Scientist: The starting design is an antibody Fv against a DUF1828 domain-containing protein from Lactobacillales.

Target: MNIEVIQTDALDELNDMMAFWYLPDEKIISDDGWTYHEVYEETPQTEELAIRCCERFFCEFYQAEKEFIYRLKDNEDKETGITRLIQAITMFNTLYFK

Starting design: VH: QVQLVQSGAEVKKPGASVKVSCKAFGYDITLSKMHWVRQAPGQGLEWVGWINPRKGKTNYAQKFQGRVTMTRDTSISTAYMELSRLRSDDTAVYYCARRVFVFSALDIWGQGTMVTVSS VL: DIQMTQSPSSVSASVGDRVTIACRASESISNLLNWYQQRPGKAPQLLIYAADALDSGVPSRFSGSGSGTDFTLTINSLQPEDFATYYCQQGTNETWTFGGGTKLEIK

A model of the two together, with the target as the first chain:
Amino acid sequence: MNIEVIQTDALDELNDMMAFWYLPDEKIISDDGWTYHEVYEETPQTEELAIRCCERFFCEFYQAEKEFIYRLKDNEDKETGITRLIQAITMFNTLYFK
Amino acid sequence: QVQLVQSGAEVKKPGASVKVSCKAFGYDITLSKMHWVRQAPGQGLEWVGWINPRKGKTNYAQKFQGRVTMTRDTSISTAYMELSRLRSDDTAVYYCARRVFVFSALDIWGQGTMVTVSS
Amino acid sequence: DIQMTQSPSSVSASVGDRVTIACRASESISNLLNWYQQRPGKAPQLLIYAADALDSGVPSRFSGSGSGTDFTLTINSLQPEDFATYYCQQGTNETWTFGGGTKLEIK
Repeated sequence: MNIEVIQTDALDELNDMMAFWYLPDEKIISDDGWTYHEVYEETPQTEELAIRCCERFFCEFYQAEKEFIYRLKDNEDKETGITRLIQAITMFNTLYFK
Repeated sequence: QVQLVQSGAEVKKPGASVKVSCKAFGYDITLSKMHWVRQAPGQGLEWVGWINPRKGKTNYAQKFQGRVTMTRDTSISTAYMELSRLRSDDTAVYYCARRVFVFSALDIWGQGTMVTVSS
Repeated sequence: DIQMTQSPSSVSASVGDRVTIACRASESISNLLNWYQQRPGKAPQLLIYAADALDSGVPSRFSGSGSGTDFTLTINSLQPEDFATYYCQQGTNETWTFGGGTKLEIK
């Protein structure tokens, strides 16, 4: 299975640069759960917040792995998906970590 | 070629500890979670837990909480599983396996390490 | 924890036969069901992921289907090298579970 690591200049809530994992054959981009791993307590309310943040930017919160993911449409540039994931993760971090 | 190579078979007495190593070749172990799965003789597969080698976060099956410790040394591309207070029913082949995130699947497996616990 | 129930526990078949193995989850797992083949004395190998996607190098005689709680693995035109034990697996949420396995014996 092919996996590509994408380093970005976007900062998370700890001022670490965000990285993403891209599966080109499956057309999926994921944060590998790095965002959700940082929550203080995993609750249904925290999970619902992640879901809503993802939906606002056409992302998905993959509940099985607690991952922020984006599913590329046919012929969609992967940079679009990365931008939407950064927006969803930034919104979640802002609302959760205040 | 991508492969996982594990340390050799171990024979232990009850109450001892064992530490199994899993060395990755052909990929950067920080790119994927590493799972440990065991199989007692004649039995099915049992999930032990995973480690994220990048930051060292772990998640253990409840059955092994307090007895298992998973670690890694990224400088030598190696993951470890240590199981303490061994019992005879810990006799099994222990596998390391690479997770493919998103699908929750294990796409590359080590050859297995037989751990025998006998008095 | 999500229980995975495989059936049958063993099956005996001839080369060229069609074999179907069932796996049922105790609650819906969408399509997040994977199949592994384990030949005697060997490590398991990923066969099918996401219910129906063949891993690289897996022969087209293997197929998977299902979603929700009920899944099947089908082997068309059984070959001698298909003598193995087959496991289904789910990894939803924090707990990973395997089915009990189905041992396929070639007559």

How does it sit?

Colleague: All structures and binding outcomes here are computed, not measured. Numbering runs sequentially along each chain. In CDR-H3, VH F101 lies against target I3, W21, L23 and S30. VH R54 and K55 meet helical target W34, while VL Y49 contacts target M1 and E26. This design is our first reference, and each mutant builds on the best so far.

Scientist: Would E to R at VL position 94 be expected to raise or lower binding?

Colleague: Lower it, most likely. This CDR-L3 glutamate sits near target E42, so reversing its charge looks attractive, yet the mutant cannot be placed reliably. The contacts don't explain the loss.

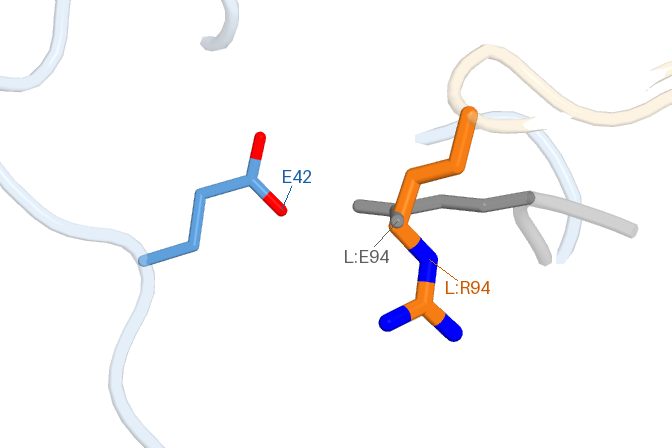
E to R at VL 94 near target E42, with the old side chain gray, the new orange and target residues blue. These views use one predicted model apiece and draw its polar contacts as dashes; the text goes by what most predictions agree on, which may be fewer bonds.

Scientist: Is R to K at VH position 54 an upgrade?

Colleague: No, it's a predicted sideways move, so arginine stays. In CDR-H2, lysine keeps the charge and the contact with target W34 but loses target W21. A new salt bridge from VH K55 to target D16 may compensate.

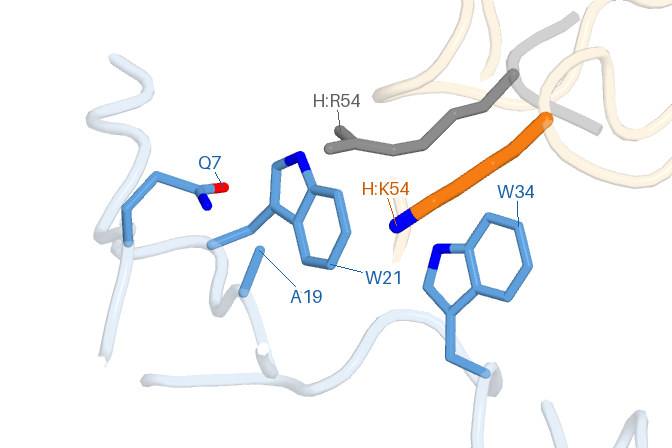
R to K at VH 54, with target W21 and W34.

Scientist: What would you expect from K to F at VH position 33?

Colleague: Expect stronger binding, probably. This CDR-H1 site trades a salt bridge to target D32 for packing against target W34 and H37, whose rings plausibly suit an aromatic partner. The pose shifts, shedding some hydrogen bonds while VH R54 gains salt bridges to target D12 and D16. This becomes the reference.

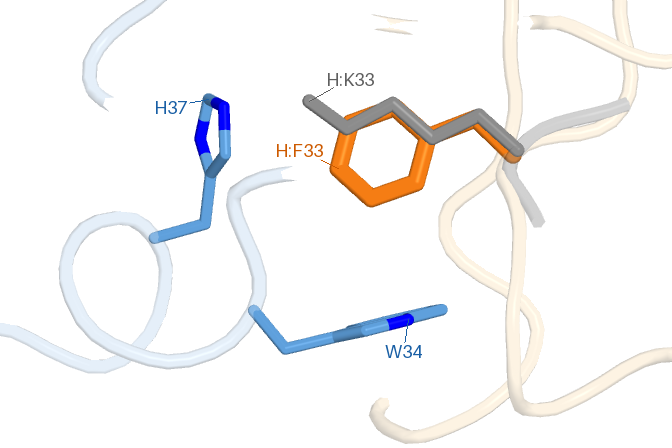
K to F at VH 33, with target W34 and H37 and the old binder overlaid on the new pose.

Scientist: Would D to L at VH position 107 raise or lower binding?

Colleague: The prediction is lower. This CDR-H3 aspartate only grazes target I3, yet with leucine the binding arrangement becomes uncertain. Perhaps aspartate supports the loop's shape.

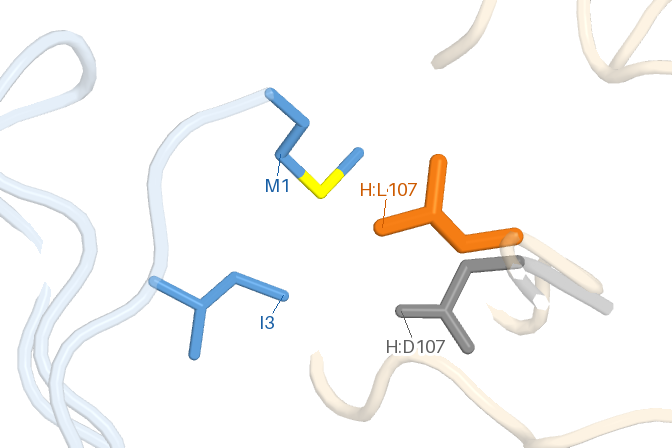
D to L at VH 107, with target M1 and I3.

Scientist: Is S to A at VH position 104 an upgrade?

Colleague: No, predicted binding is about level, so serine stays. Removing this CDR-H3 hydroxyl costs a hydrogen bond to target E65, possibly offset by VH V102 settling against target Y62.

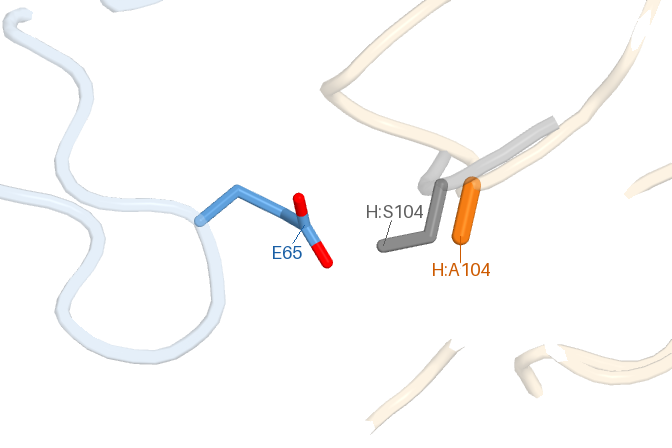
S to A at VH 104, with target E65.

Scientist: What about L to I at VH position 31 with Y to R at VL position 49?

Colleague: Expect much weaker binding. In the reference, VH L31 touches target A19, and its backbone hydrogen-bonds to target W34. VL Y49, a framework residue, rests against target M1 and hydrogen-bonds to target E26. The mutant has no dependable placement, and neither change can be blamed alone.

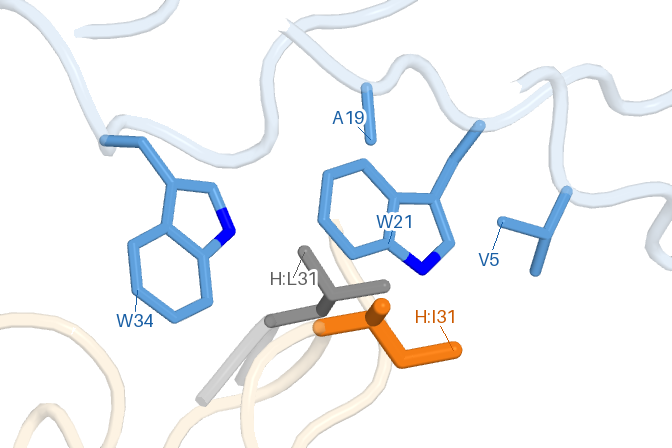
L to I at VH 31, with target V5, A19, W21 and W34.

Scientist: Would F to P at VH position 101 be expected to raise or lower binding?

Colleague: Raise it, most likely. Phenylalanine, by now against target D32, H37 and E67, gives way to proline against target W21 and D32. A backbone hydrogen bond to target D32 goes, but VH R99 gains salt bridges to target D32 and E67, and VH W50 meets target H37. The smaller ring may give that arginine room to reach the acids. This becomes the reference.

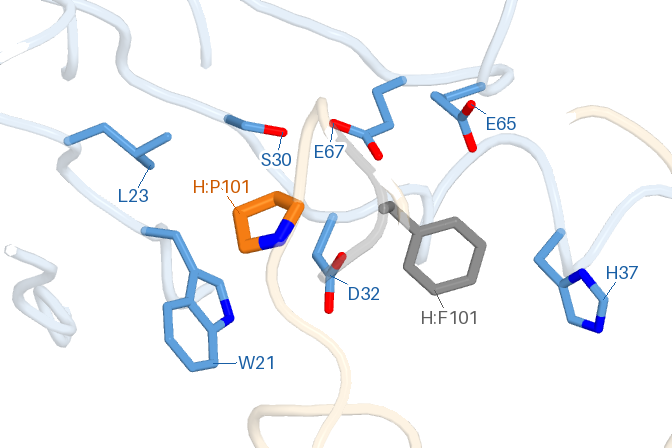
F to P at VH 101, with target W21, D32, H37 and E67.

Scientist: Is it an upgrade to combine R to S at position 54, K to L at 55 and F to M at 103 in VH with Y to F at VL 49?

Colleague: No, it's a large predicted downgrade. VH S54 loses the salt bridge to target D12, VH L55 leaves target L14 and E38 for W34, and VH M103 loses target L23. VL F49 lacks the hydroxyl to bond with target E26. Removing partners for the target's acids may be the shared cost.

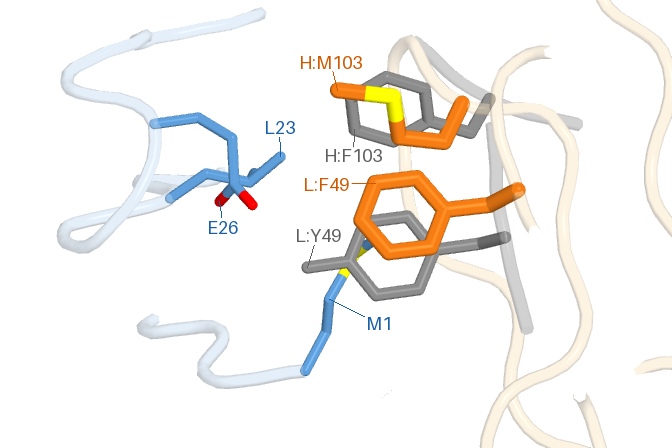
F to M at VH 103 and Y to F at VL 49, with target M1, L23 and E26.

Scientist: What would you expect from L to Y at VH position 31?

Colleague: Expect roughly unchanged binding. Tyrosine keeps this CDR-H1 site's contacts with target V5 and W21, reaches target A19 and hydrogen-bonds to target Q7. The additions bring no clear benefit, so leucine stays.

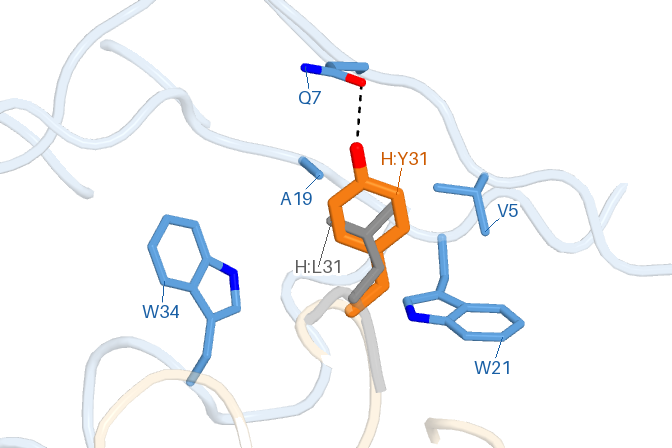
L to Y at VH 31, with target V5, Q7, A19 and W21.

Scientist: Take S to G at position 32 and S to A at 104 in VH, plus L to N at 32 and N to Y at 93 in VL. Does binding rise or fall?

Colleague: It's predicted to rise. In CDR-L3, previously unengaged VL 93 now reaches target H37, E65 and K66, with a backbone hydrogen bond to target A64. VL N32 hydrogen-bonds to target Y62, which leucine only brushed. These gains may outweigh the smaller VH residues' looser contact with target W21 and E65, though no change earns sole credit. All carry forward.

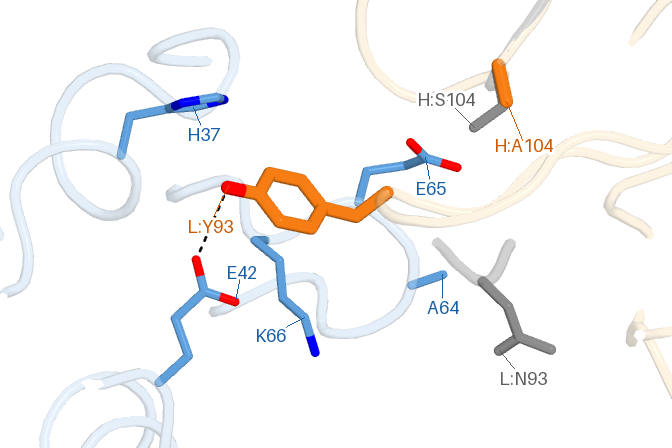
N to Y at VL 93 and S to A at VH 104, with target H37, A64, E65 and K66 and the old binder overlaid on the new pose.

Scientist: Is F to H at VH position 33 an upgrade?

Colleague: No, it's modelled as a sideways move. Both rings lie against target D32 and H37, suggesting that either flat side chain fits. Phenylalanine stays.

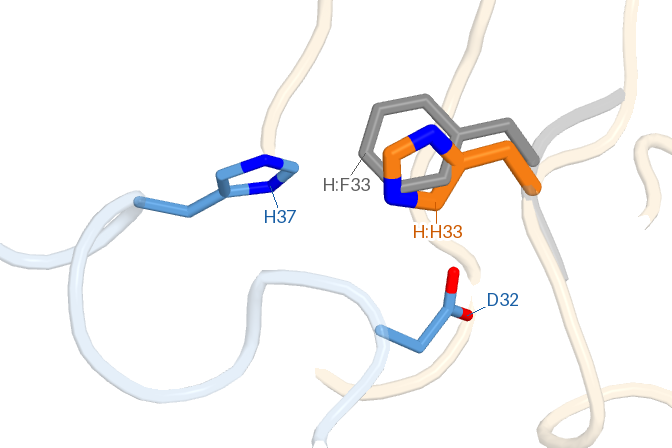
F to H at VH 33, with target D32 and H37.

Scientist: What about L to Y at position 31 with M to I at 34, both in VH?

Colleague: Expect stronger binding, probably. Tyrosine extends leucine's footprint on target V5 and W21 to A19 and W34, and hydrogen-bonds to target Q7. VH R54 gains salt bridges to target D12 and E38. Neither residue at VH 34 steadily touches the target. Since tyrosine alone was neutral earlier, it may need the isoleucine or the intervening changes. Both join the reference.

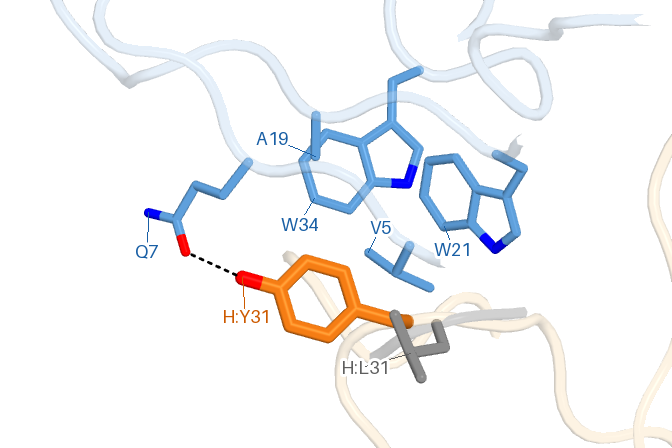
L to Y at VH 31, with target V5, Q7, A19, W21 and W34.

Scientist: Would R to V at position 54 and P to N at 101 in VH, with N to E at 32 and Y to K at 49 in VL, raise or lower binding?

Colleague: Lower it sharply, by the prediction. VH R54's salt bridges to target D12, D16 and E38 are impossible for valine, and the other changes replace partners of target W21, Y62 and E26. The mutant's placement is too uncertain to describe new contacts.

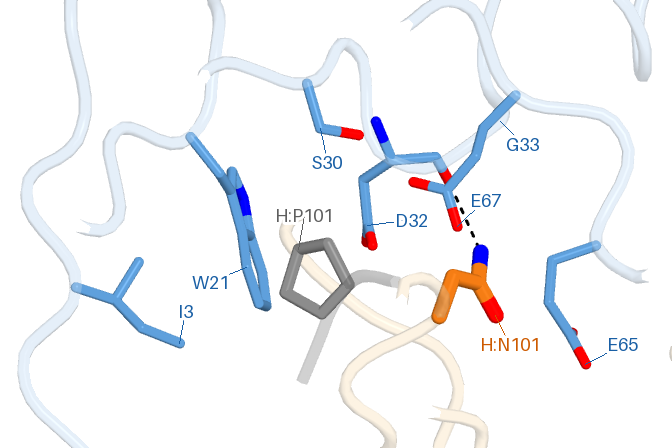
P to N at VH 101, with target W21 and D32.

Scientist: Is Y to I at position 31, W to V at 50 and P to K at 101 in VH, plus Y to R at VL 49, an upgrade?

Colleague: No, it's a steep predicted downgrade. Rings that meet target W21, H37 and M1 all disappear, which may spoil the fit, but no trustworthy arrangement emerges to confirm that.

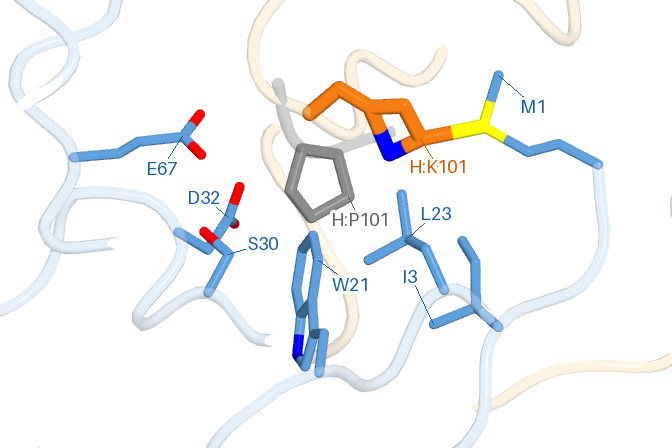
P to K at VH 101, with target W21, D32 and E67.

Scientist: What would you expect from Y to T at position 31, R to F at 54, V to I at 102 and A to L at 104, all in VH?

Colleague: Expect far weaker binding. VH I102 adds target S30 and I69, and VH L104 leans on target E65. But VH T31 loses target Q7, A19 and W34, and VH F54 cannot form salt bridges. The added hydrophobic contact apparently fails to compensate.

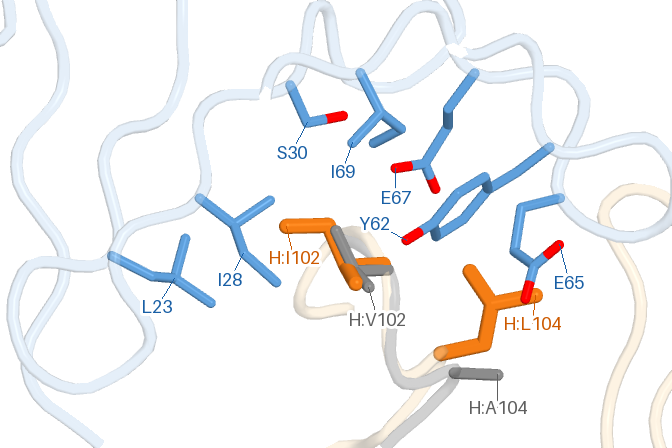
V to I at VH 102 and A to L at VH 104, with target L23, I28, S30, E65 and I69.

Scientist: Would R to I at VH position 54 with Y to R at VL position 49 raise or lower binding?

Colleague: Predicted binding falls a long way. VH I54 still touches target W34 but gives up arginine's salt bridges. VL R49 keeps target M1 and forms a salt bridge with target E26, which seemingly cannot make up for the lost VH charge or VL ring.

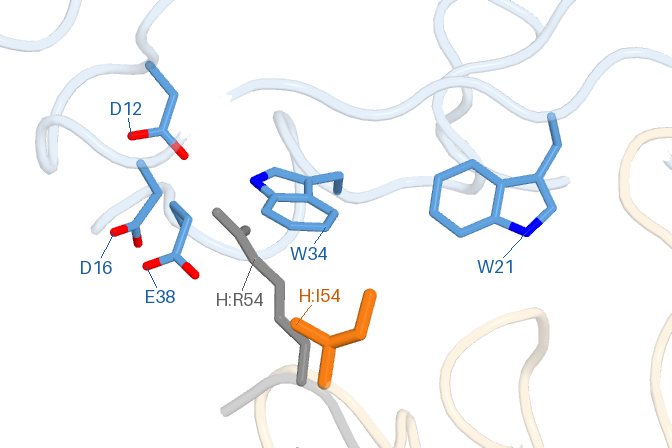
R to I at VH 54, with target D12, D16, W34 and E38.

Scientist: Which design is best overall?

Colleague: The reference carrying VH Y31, G32, F33, I34, P101 and A104 with VL N32 and Y93. Its modelled interface is confident, and its predicted binding is far better than the start's.

Final design: VH: QVQLVQSGAEVKKPGASVKVSCKAFGYDITYGFIHWVRQAPGQGLEWVGWINPRKGKTNYAQKFQGRVTMTRDTSISTAYMELSRLRSDDTAVYYCARRVPVFAALDIWGQGTMVTVSS VL: DIQMTQSPSSVSASVGDRVTIACRASESISNNLNWYQQRPGKAPQLLIYAADALDSGVPSRFSGSGSGTDFTLTINSLQPEDFATYYCQQGTYETWTFGGGTKLEIK

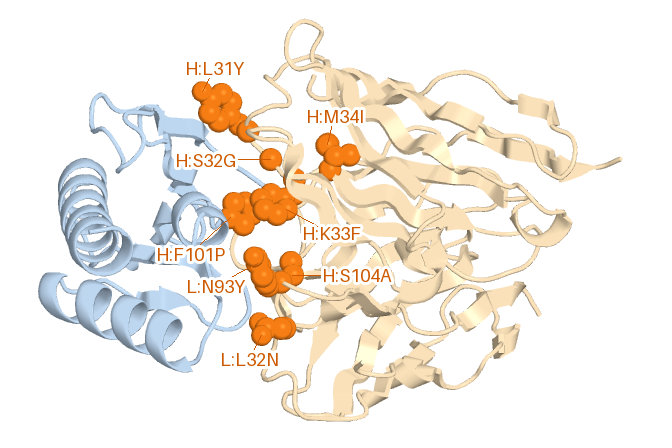
The final complex, with the target pale blue, the binder pale orange and side chains differing from the start as orange spheres.

Scientist: What does this target want from a binder?

Colleague: The predictions favor rings against its exposed aromatics and positive charge at particular acidic patches. That means tyrosine at VH 31 beside target W21 and W34, phenylalanine or histidine at VH 33 against target H37, and compact proline at VH 101. Arginine at VH 54 serves target D12, D16 and E38, though lysine did comparably early on, while VH R99 serves target D32, E65 and E67. Hydrophobic VH V102 and F103 cover target L23, VL Y49 meets target M1 and E26, and VL Y93 lies along target A64 to K66.

They disfavor combinations that neutralize VH 54 or replace VL Y49, though neither change was isolated. Also avoid leucine at VH 107 and arginine at VL 94, however inviting that charge reversal looks.